# An antibody Fv against a 4-oxalocrotonate tautomerase-like protein

Target, a 4-oxalocrotonate tautomerase-like domain-containing protein from Bacillota: MPIIHVTVTKKLPADVKADLMEYFAEQICANTSTLSKNIYVYIHEMEKENVRKLAPTVLIDWTMMPDRTDDAKKPIMAAMTDKLAEVCGEEYRQEIVIIFNDIPLAGAMLGGETRSENPSK

Starting Fv: VH: EVKLEESGGGLVQPGGSMKLSCVASGFDFNRYGMNWVRQSPEKGLEWVAEILRNSKPPGTHYAESVKGRFTISRDDSKSSVYLQMNNLRPEDTGIYYCTRKRFDYLDYWGQGTLVTVSA VL: DIVLTQSPASLAVSLGQRATISCRASESLSDFNVNVLNWFQQKPGQPPKLLIYSVSDLASGVPARFSGSGSGTDFSLNIHPMEEDDIAMYFCQQYLNDRWTFGGGTKLEIK

This is the structural model for those sequences.
Amino acid sequence: MPIIHVTVTKKLPADVKADLMEYFAEQICANTSTLSKNIYVYIHEMEKENVRKLAPTVLIDWTMMPDRTDDAKKPIMAAMTDKLAEVCGEEYRQEIVIIFNDIPLAGAMLGGETRSENPSK
Amino acid sequence: EVKLEESGGGLVQPGGSMKLSCVASGFDFNRYGMNWVRQSPEKGLEWVAEILRNSKPPGTHYAESVKGRFTISRDDSKSSVYLQMNNLRPEDTGIYYCTRKRFDYLDYWGQGTLVTVSA
Amino acid sequence: DIVLTQSPASLAVSLGQRATISCRASESLSDFNVNVLNWFQQKPGQPPKLLIYSVSDLASGVPARFSGSGSGTDFSLNIHPMEEDDIAMYFCQQYLNDRWTFGGGTKLEIK
Repeated sequence: MPIIHVTVTKKLPADVKADLMEYFAEQICANTSTLSKNIYVYIHEMEKENVRKLAPTVLIDWTMMPDRTDDAKKPIMAAMTDKLAEVCGEEYRQEIVIIFNDIPLAGAMLGGETRSENPSK
Repeated sequence: EVKLEESGGGLVQPGGSMKLSCVASGFDFNRYGMNWVRQSPEKGLEWVAEILRNSKPPGTHYAESVKGRFTISRDDSKSSVYLQMNNLRPEDTGIYYCTRKRFDYLDYWGQGTLVTVSA
Repeated sequence: DIVLTQSPASLAVSLGQRATISCRASESLSDFNVNVLNWFQQKPGQPPKLLIYSVSDLASGVPARFSGSGSGTDFSLNIHPMEEDDIAMYFCQQYLNDRWTFGGGTKLEIK
């Protein structure tokens, strides 16, 4: 269950945001065996008064449970970076930060059961 | 318009080798995983192999029945996917389809190429 | 490997009536409550065509008279009302743990 939080300090059109969320899910599915409906993507647009002056234009927090994707995370992050530079402007490339977080199966819960307690139904 | 065109099928004796090709057009080939699926009257549709995107080397997966004998590969500069088939058996006979993976489903298929393995 | 068993193998349905095709998996297809079970239509001399993905989502251009349902091990495809254009073979297909498998197929005809 990949969870992607995209925090942006630049306003983006609604159709551009929809395309970004779809593209990120496509990149995960193209490089892994992750099921599409297990991919959650959120975009958070920040007002300038809520951001410290030196914060990056885009911050992505990507959380995922361990699987065979370690070799795939770099190509996915590179594709996310390229797409964000395309939609935000190439001048913002050095302000696109992606943090990848691995979590154990016991660290994810759905409906009161961990992934360890309910690995499949 | 998305198009996938398979080629390279034909008649081959058991124990022989054959290489199938699939040329893609009408989409950004580099963004998609690709699959081979075969069909015969006896077994119906049977997945053969998968090649994922943009790892070096790309991730690959095989049906147990073909593992060790078949190799899937891709050439992104030619928008092409290949299936090298070695030590062919009569049960490998069928129509071989090239198909595109989008998310977790196979959305476009070629017309297929016939492979006949006859003793 | 997960085995998909379709039933019936052959079905004849009168125009305007409901056709129901079942697909049973040898083990649960759920991954954290998400199921991927797809349906394909195949007419003679043609490749399979994607009809339904992710259990119940219609592929582009597929008429609303097609619907899918199910979870875990039991899934079904419904066609209502049955039309002549729906005469075809129908296959279910799963994707889990890096592996794709297909059902044996169901032949659908007009009664």

Binder residues carry H: or L: for the heavy or light chain and are numbered sequentially along each, while target residues have no prefix. Nothing here has been made or assayed, and all structures and binding outcomes are predictions.

## The site

The starting heavy chain meets the target helix that runs through E22, E26 and A30. The light chain covers S33, L35, K37 and N38 and reaches R68, L110 and R115. Each design is compared with the parent sequence, the best one so far.

## CDR-L3, CDR-H2 and CDR-L1

L:D98L ranks worse than the parent sequence. The CDR-L3 aspartate hydrogen-bonds to S33 and forms a salt bridge with R68, while leucine can do neither and rests against T32. The pose shifts, giving H:R102 a salt bridge with E22 but costing H:R53 its backbone hydrogen bond to A30. This position appears to suit an acid.

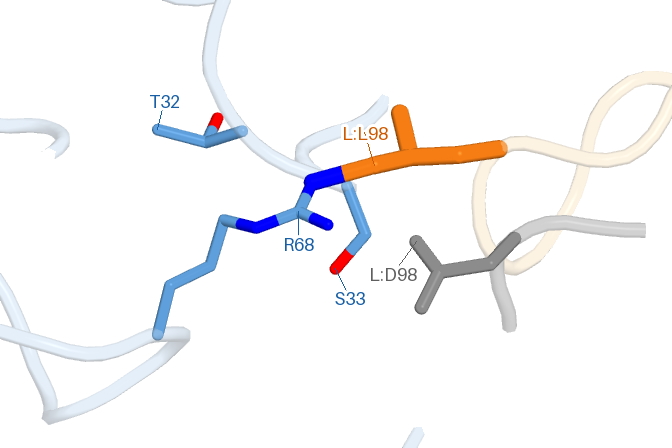
L:D98L near T32, S33 and R68, with the old side chain gray, the new one orange and target residues blue. Throughout, dashed lines are the polar contacts of just the one model drawn; the discussion ignores those that don't recur across predictions.

H:L52I + H:S55T + L:V34D ranks far worse, and no reliable binding pose emerges. In the parent sequence, H:L52 sits against T32, H:S55 grazes N31 and D71, and L:V34 lies on L35, K37 and N38. Added branching in CDR-H2 or a charge beside L35 could be responsible, but this design cannot separate them.

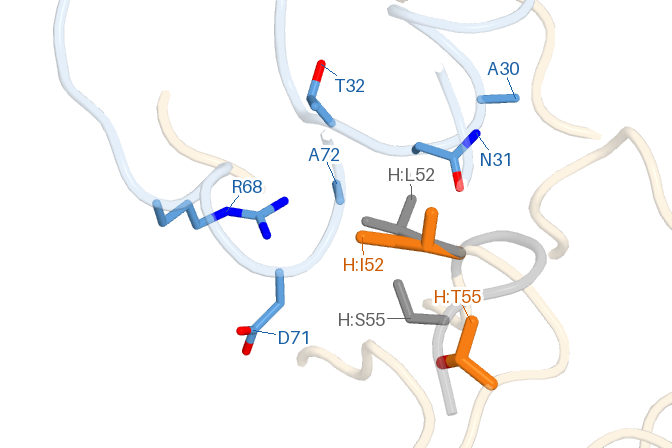
H:L52I and H:S55T overlaid on the earlier pose, near N31, T32 and D71.

## CDR-H3 and the flanking loops

With H:F103S, the design ranks far worse. The CDR-H3 phenylalanine spreads across E22, A25, E26, C29 and S36, and with serine the Fv cannot be placed with confidence. A small hydroxyl side chain probably leaves too much of that helix face uncovered.

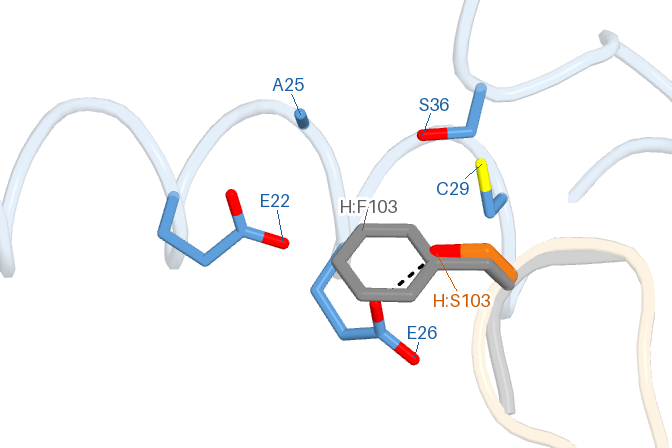
H:F103S beside E22, A25, E26, C29 and S36.

H:R31I + L:N33T + L:V36W also ranks far worse, with an uncertain pose. The original residues contact Y23, L110 and L35, respectively. Tryptophan may be too bulky for the space valine fills beside L35, though either of the other mutations could contribute.

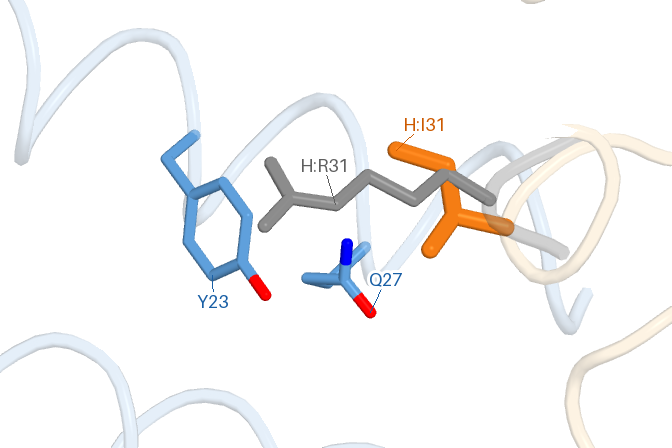
H:R31I superimposed on the earlier pose, beside Y23 and Q27.

H:F103N ranks worse and gives no dependable pose. Asparagine offers a planar amide, but it is shorter and much more polar than the ring, and so seems a poor partner for A25 and C29.

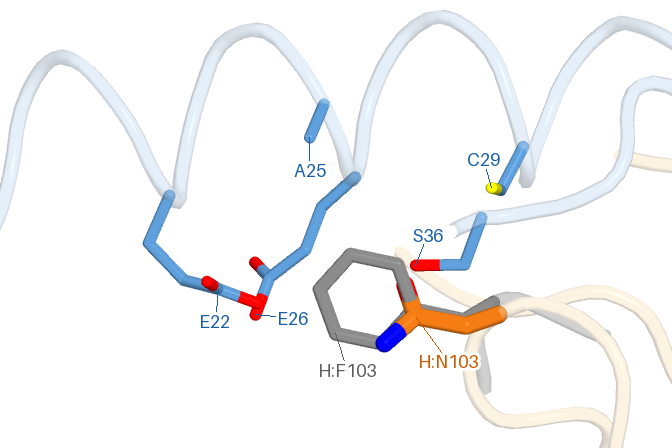
H:F103N with E22, A25, E26, C29 and S36.

For H:D104P, the ranking is far worse. This CDR-H3 aspartate leans on L35 and S36 and hydrogen-bonds to the S36 backbone, whereas the proline variant has no convincing placement. Proline removes both the carboxylate and the backbone NH, and it may also distort the loop next to H:F103.

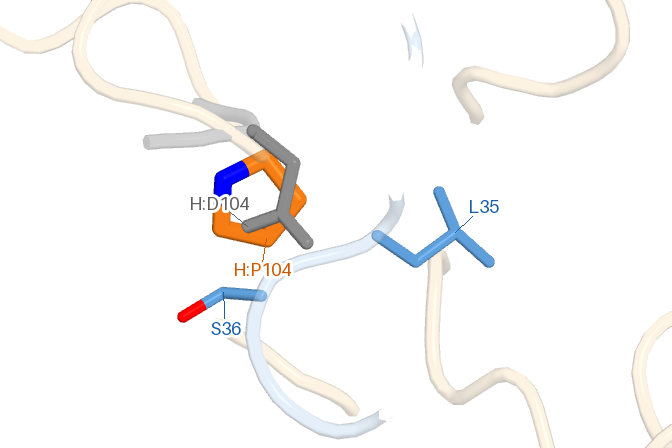
H:D104P laid over the earlier pose, near L35 and S36.

## CDR-H2 and the light-chain face

H:R53Y ranks far worse. The CDR-H2 arginine lies along A30 and N31, with its backbone hydrogen-bonded to that of A30. Tyrosine could in principle keep such a bond, yet the pose becomes unreliable, perhaps because a rigid ring cannot follow the helix as a flexible chain does.

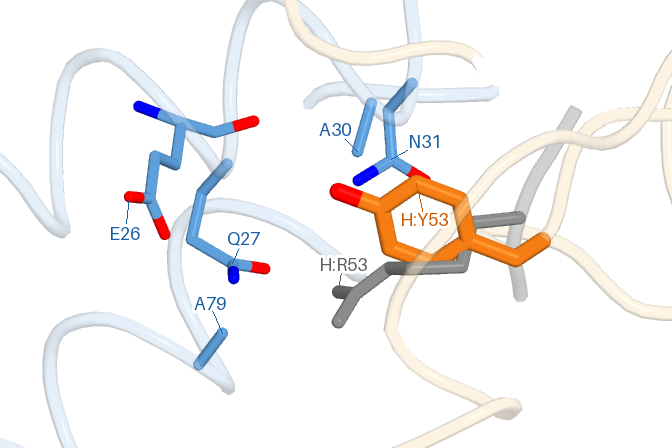
H:R53Y mapped onto the earlier pose, near Q27, A30 and N31.

H:R53W likewise ranks far worse and leaves the pose in doubt. Both aromatics add rigid bulk and remove a positive charge near the acidic E26, so either shape or charge could explain the preference for arginine.

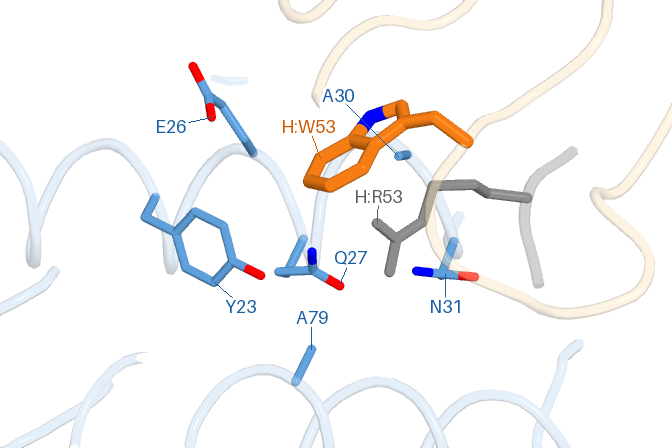
H:R53W among Y23, E26, Q27, A30 and N31.

The combination L:D31N + L:F32M + L:S54P ranks far worse, again without a trustworthy pose. It neutralizes the CDR-L1 acid paired with R115, replaces the ring lying on M1, L110 and R115, and puts proline where CDR-L2 meets K37. The loss cannot be assigned to any one mutation.

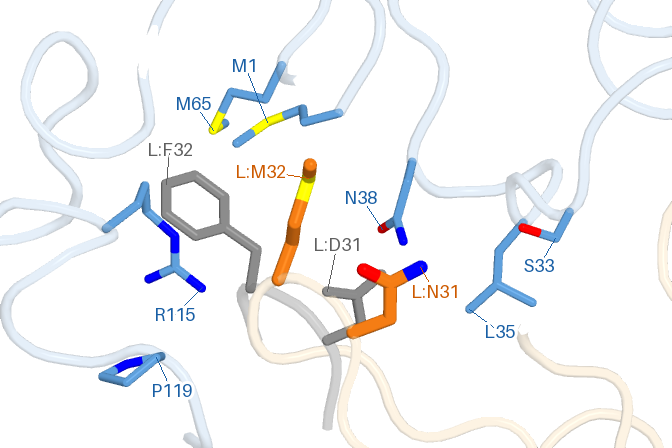
L:F32M and L:D31N near M1, L35, N38 and R115.

## CDR-L3 and CDR-H1

L:D98E ranks better and becomes the parent sequence. Glutamate keeps the salt bridge with R68 and trades the S33 hydrogen bond for packing against S33 and R68. Set beside the leucine result, this suggests that the charge is useful and the extra methylene improves the fit.

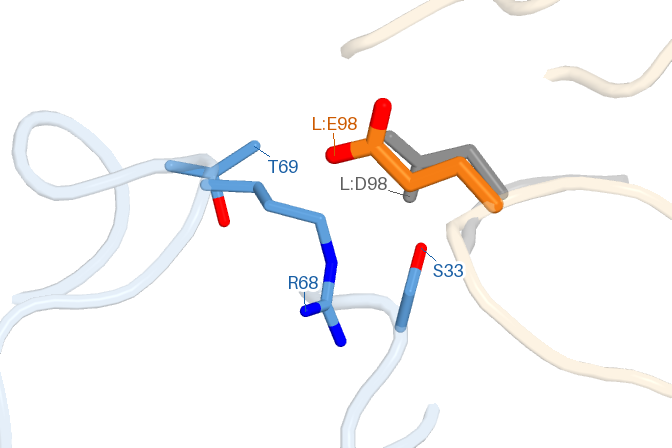
L:D98E beside S33, R68 and T69.

L:L96Y ranks far worse, so the leucine stays. This CDR-L3 residue only brushes L35 and S120, and tyrosine keeps just the faint contact with S120. So small a change in contacts does not explain the drop.

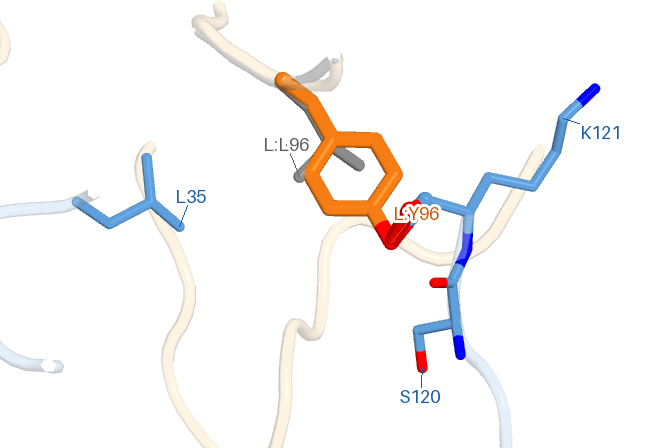
L:L96Y near L35, S120 and K121.

The charge reversal H:R31E ranks better and is carried forward. In the parent sequence, this CDR-H1 arginine rests on Y23 and forms a salt bridge with E26. Glutamate gives up both and hydrogen-bonds to Q27, while H:S55 gains contact with P75. The bridge may be dispensable because H:R102 also pairs with E26, leaving H:E31 free to accept a bond from the glutamine amide.

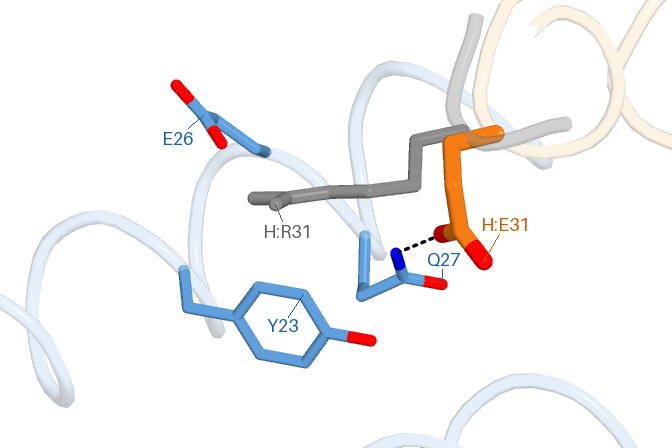
H:R31E with Y23, E26 and Q27.

## The interface rim and CDR-H3

H:P58S + L:D31Y + L:F32E ranks better, and all three mutations enter the parent sequence. In CDR-H2, proline makes no consistent target contact, whereas serine hydrogen-bonds to D71. Nearby, H:N54 settles against N31 and D71.

In CDR-L1, the salt bridge with R115 moves from L:D31 to L:E32. The glutamate retains the contacts phenylalanine makes with M1, L110 and R115, and adds hydrogen bonds to the backbones of M1 and K121. L:Y31 keeps the L35 contact and the backbone bond to N38, and extends to S120 and K121. These gains plausibly outweigh the lost contacts of H:S55 with P75 and L:N33 with L110, though no single mutation can take the credit.

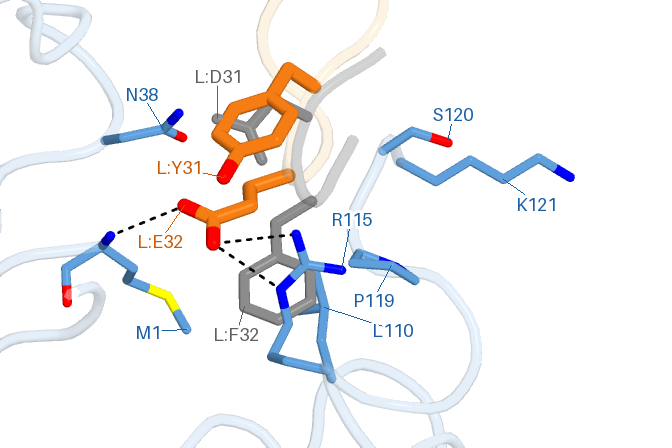
L:F32E and L:D31Y near M1, N38, R115, S120 and K121.

H:S58G + L:E32F + L:E98D ranks worse and is set aside. Glycine loses the hold on D71. Phenylalanine lies on M65, L110 and R115 but lacks the salt bridge and the bonds to M1 and K121. L:E98, which in this parent sequence only packs against S33, becomes an aspartate hydrogen-bonded to it. The result fits a preference for polar contacts at D71 and R115, without isolating either.

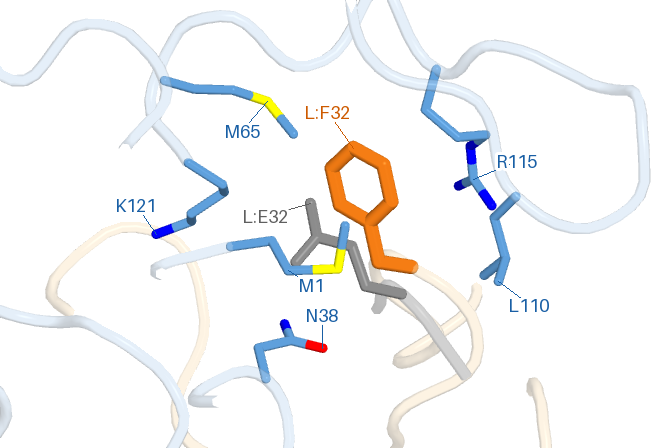
L:E32F beside M1, M65, L110, R115 and K121.

H:F103A ranks worse, leaving the parent sequence unchanged. The ring's broad contact with the helix gives way to a backbone hydrogen bond to E26. H:E31 picks up a bond to Y23, but H:K101 loses its bond to the T32 backbone. Alanine, serine and asparagine all fall short, which points to a need for a large nonpolar surface here.

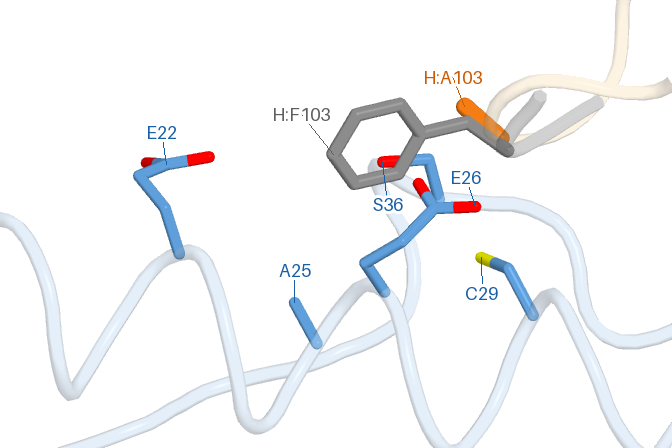
H:F103A beside E22, A25, E26, C29 and S36.

## The resulting Fv

The best design carries H:R31E + H:P58S + L:D31Y + L:F32E + L:D98E. It ranks far better than the start, and its interface is predicted with confidence.

Final Fv: VH: EVKLEESGGGLVQPGGSMKLSCVASGFDFNEYGMNWVRQSPEKGLEWVAEILRNSKPSGTHYAESVKGRFTISRDDSKSSVYLQMNNLRPEDTGIYYCTRKRFDYLDYWGQGTLVTVSA VL: DIVLTQSPASLAVSLGQRATISCRASESLSYENVNVLNWFQQKPGQPPKLLIYSVSDLASGVPARFSGSGSGTDFSLNIHPMEEDDIAMYFCQQYLNERWTFGGGTKLEIK

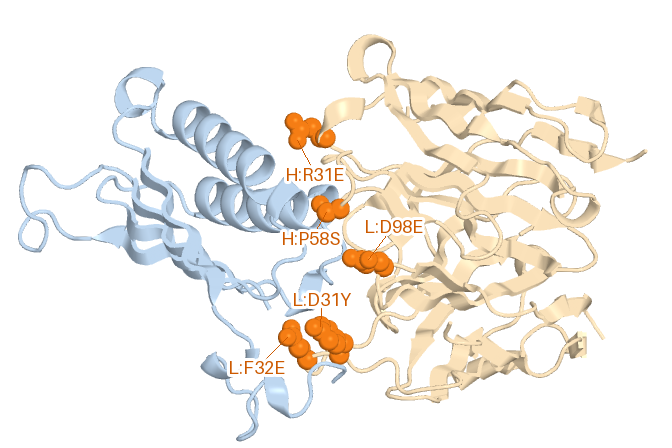
The final complex, with the target pale blue, the binder pale orange and side chains that differ from the start as orange spheres.

## What this target wants

On the heavy chain, the predictions favor the aromatic H:F103 over A25 and C29, the flexible, basic H:R53 along A30 and N31, and H:D104 at the S36 backbone. H:E31 suits Q27, and the hydroxyl of H:S58 meets D71, although that mutation is supported only in combination.

On the light chain, they favor an acid at L:98 beside S33, preferably glutamate, although its R68 salt bridge does not persist in the final model. The aromatic L:Y31 by L35 and the acidic L:E32 at R115 are supported as part of a set.

The modelled interface also relies on residues never varied alone. H:K101 bonds to the C29 and T32 backbones, H:R102 pairs with E26, L:D57 pairs with K37, and L:V34, L:V36 and L:Y95 offer nonpolar surface to L35.

The predictions argue against small or polar residues at H:103, tyrosine or tryptophan at H:53, proline at H:104, leucine at L:98 and tyrosine at L:96.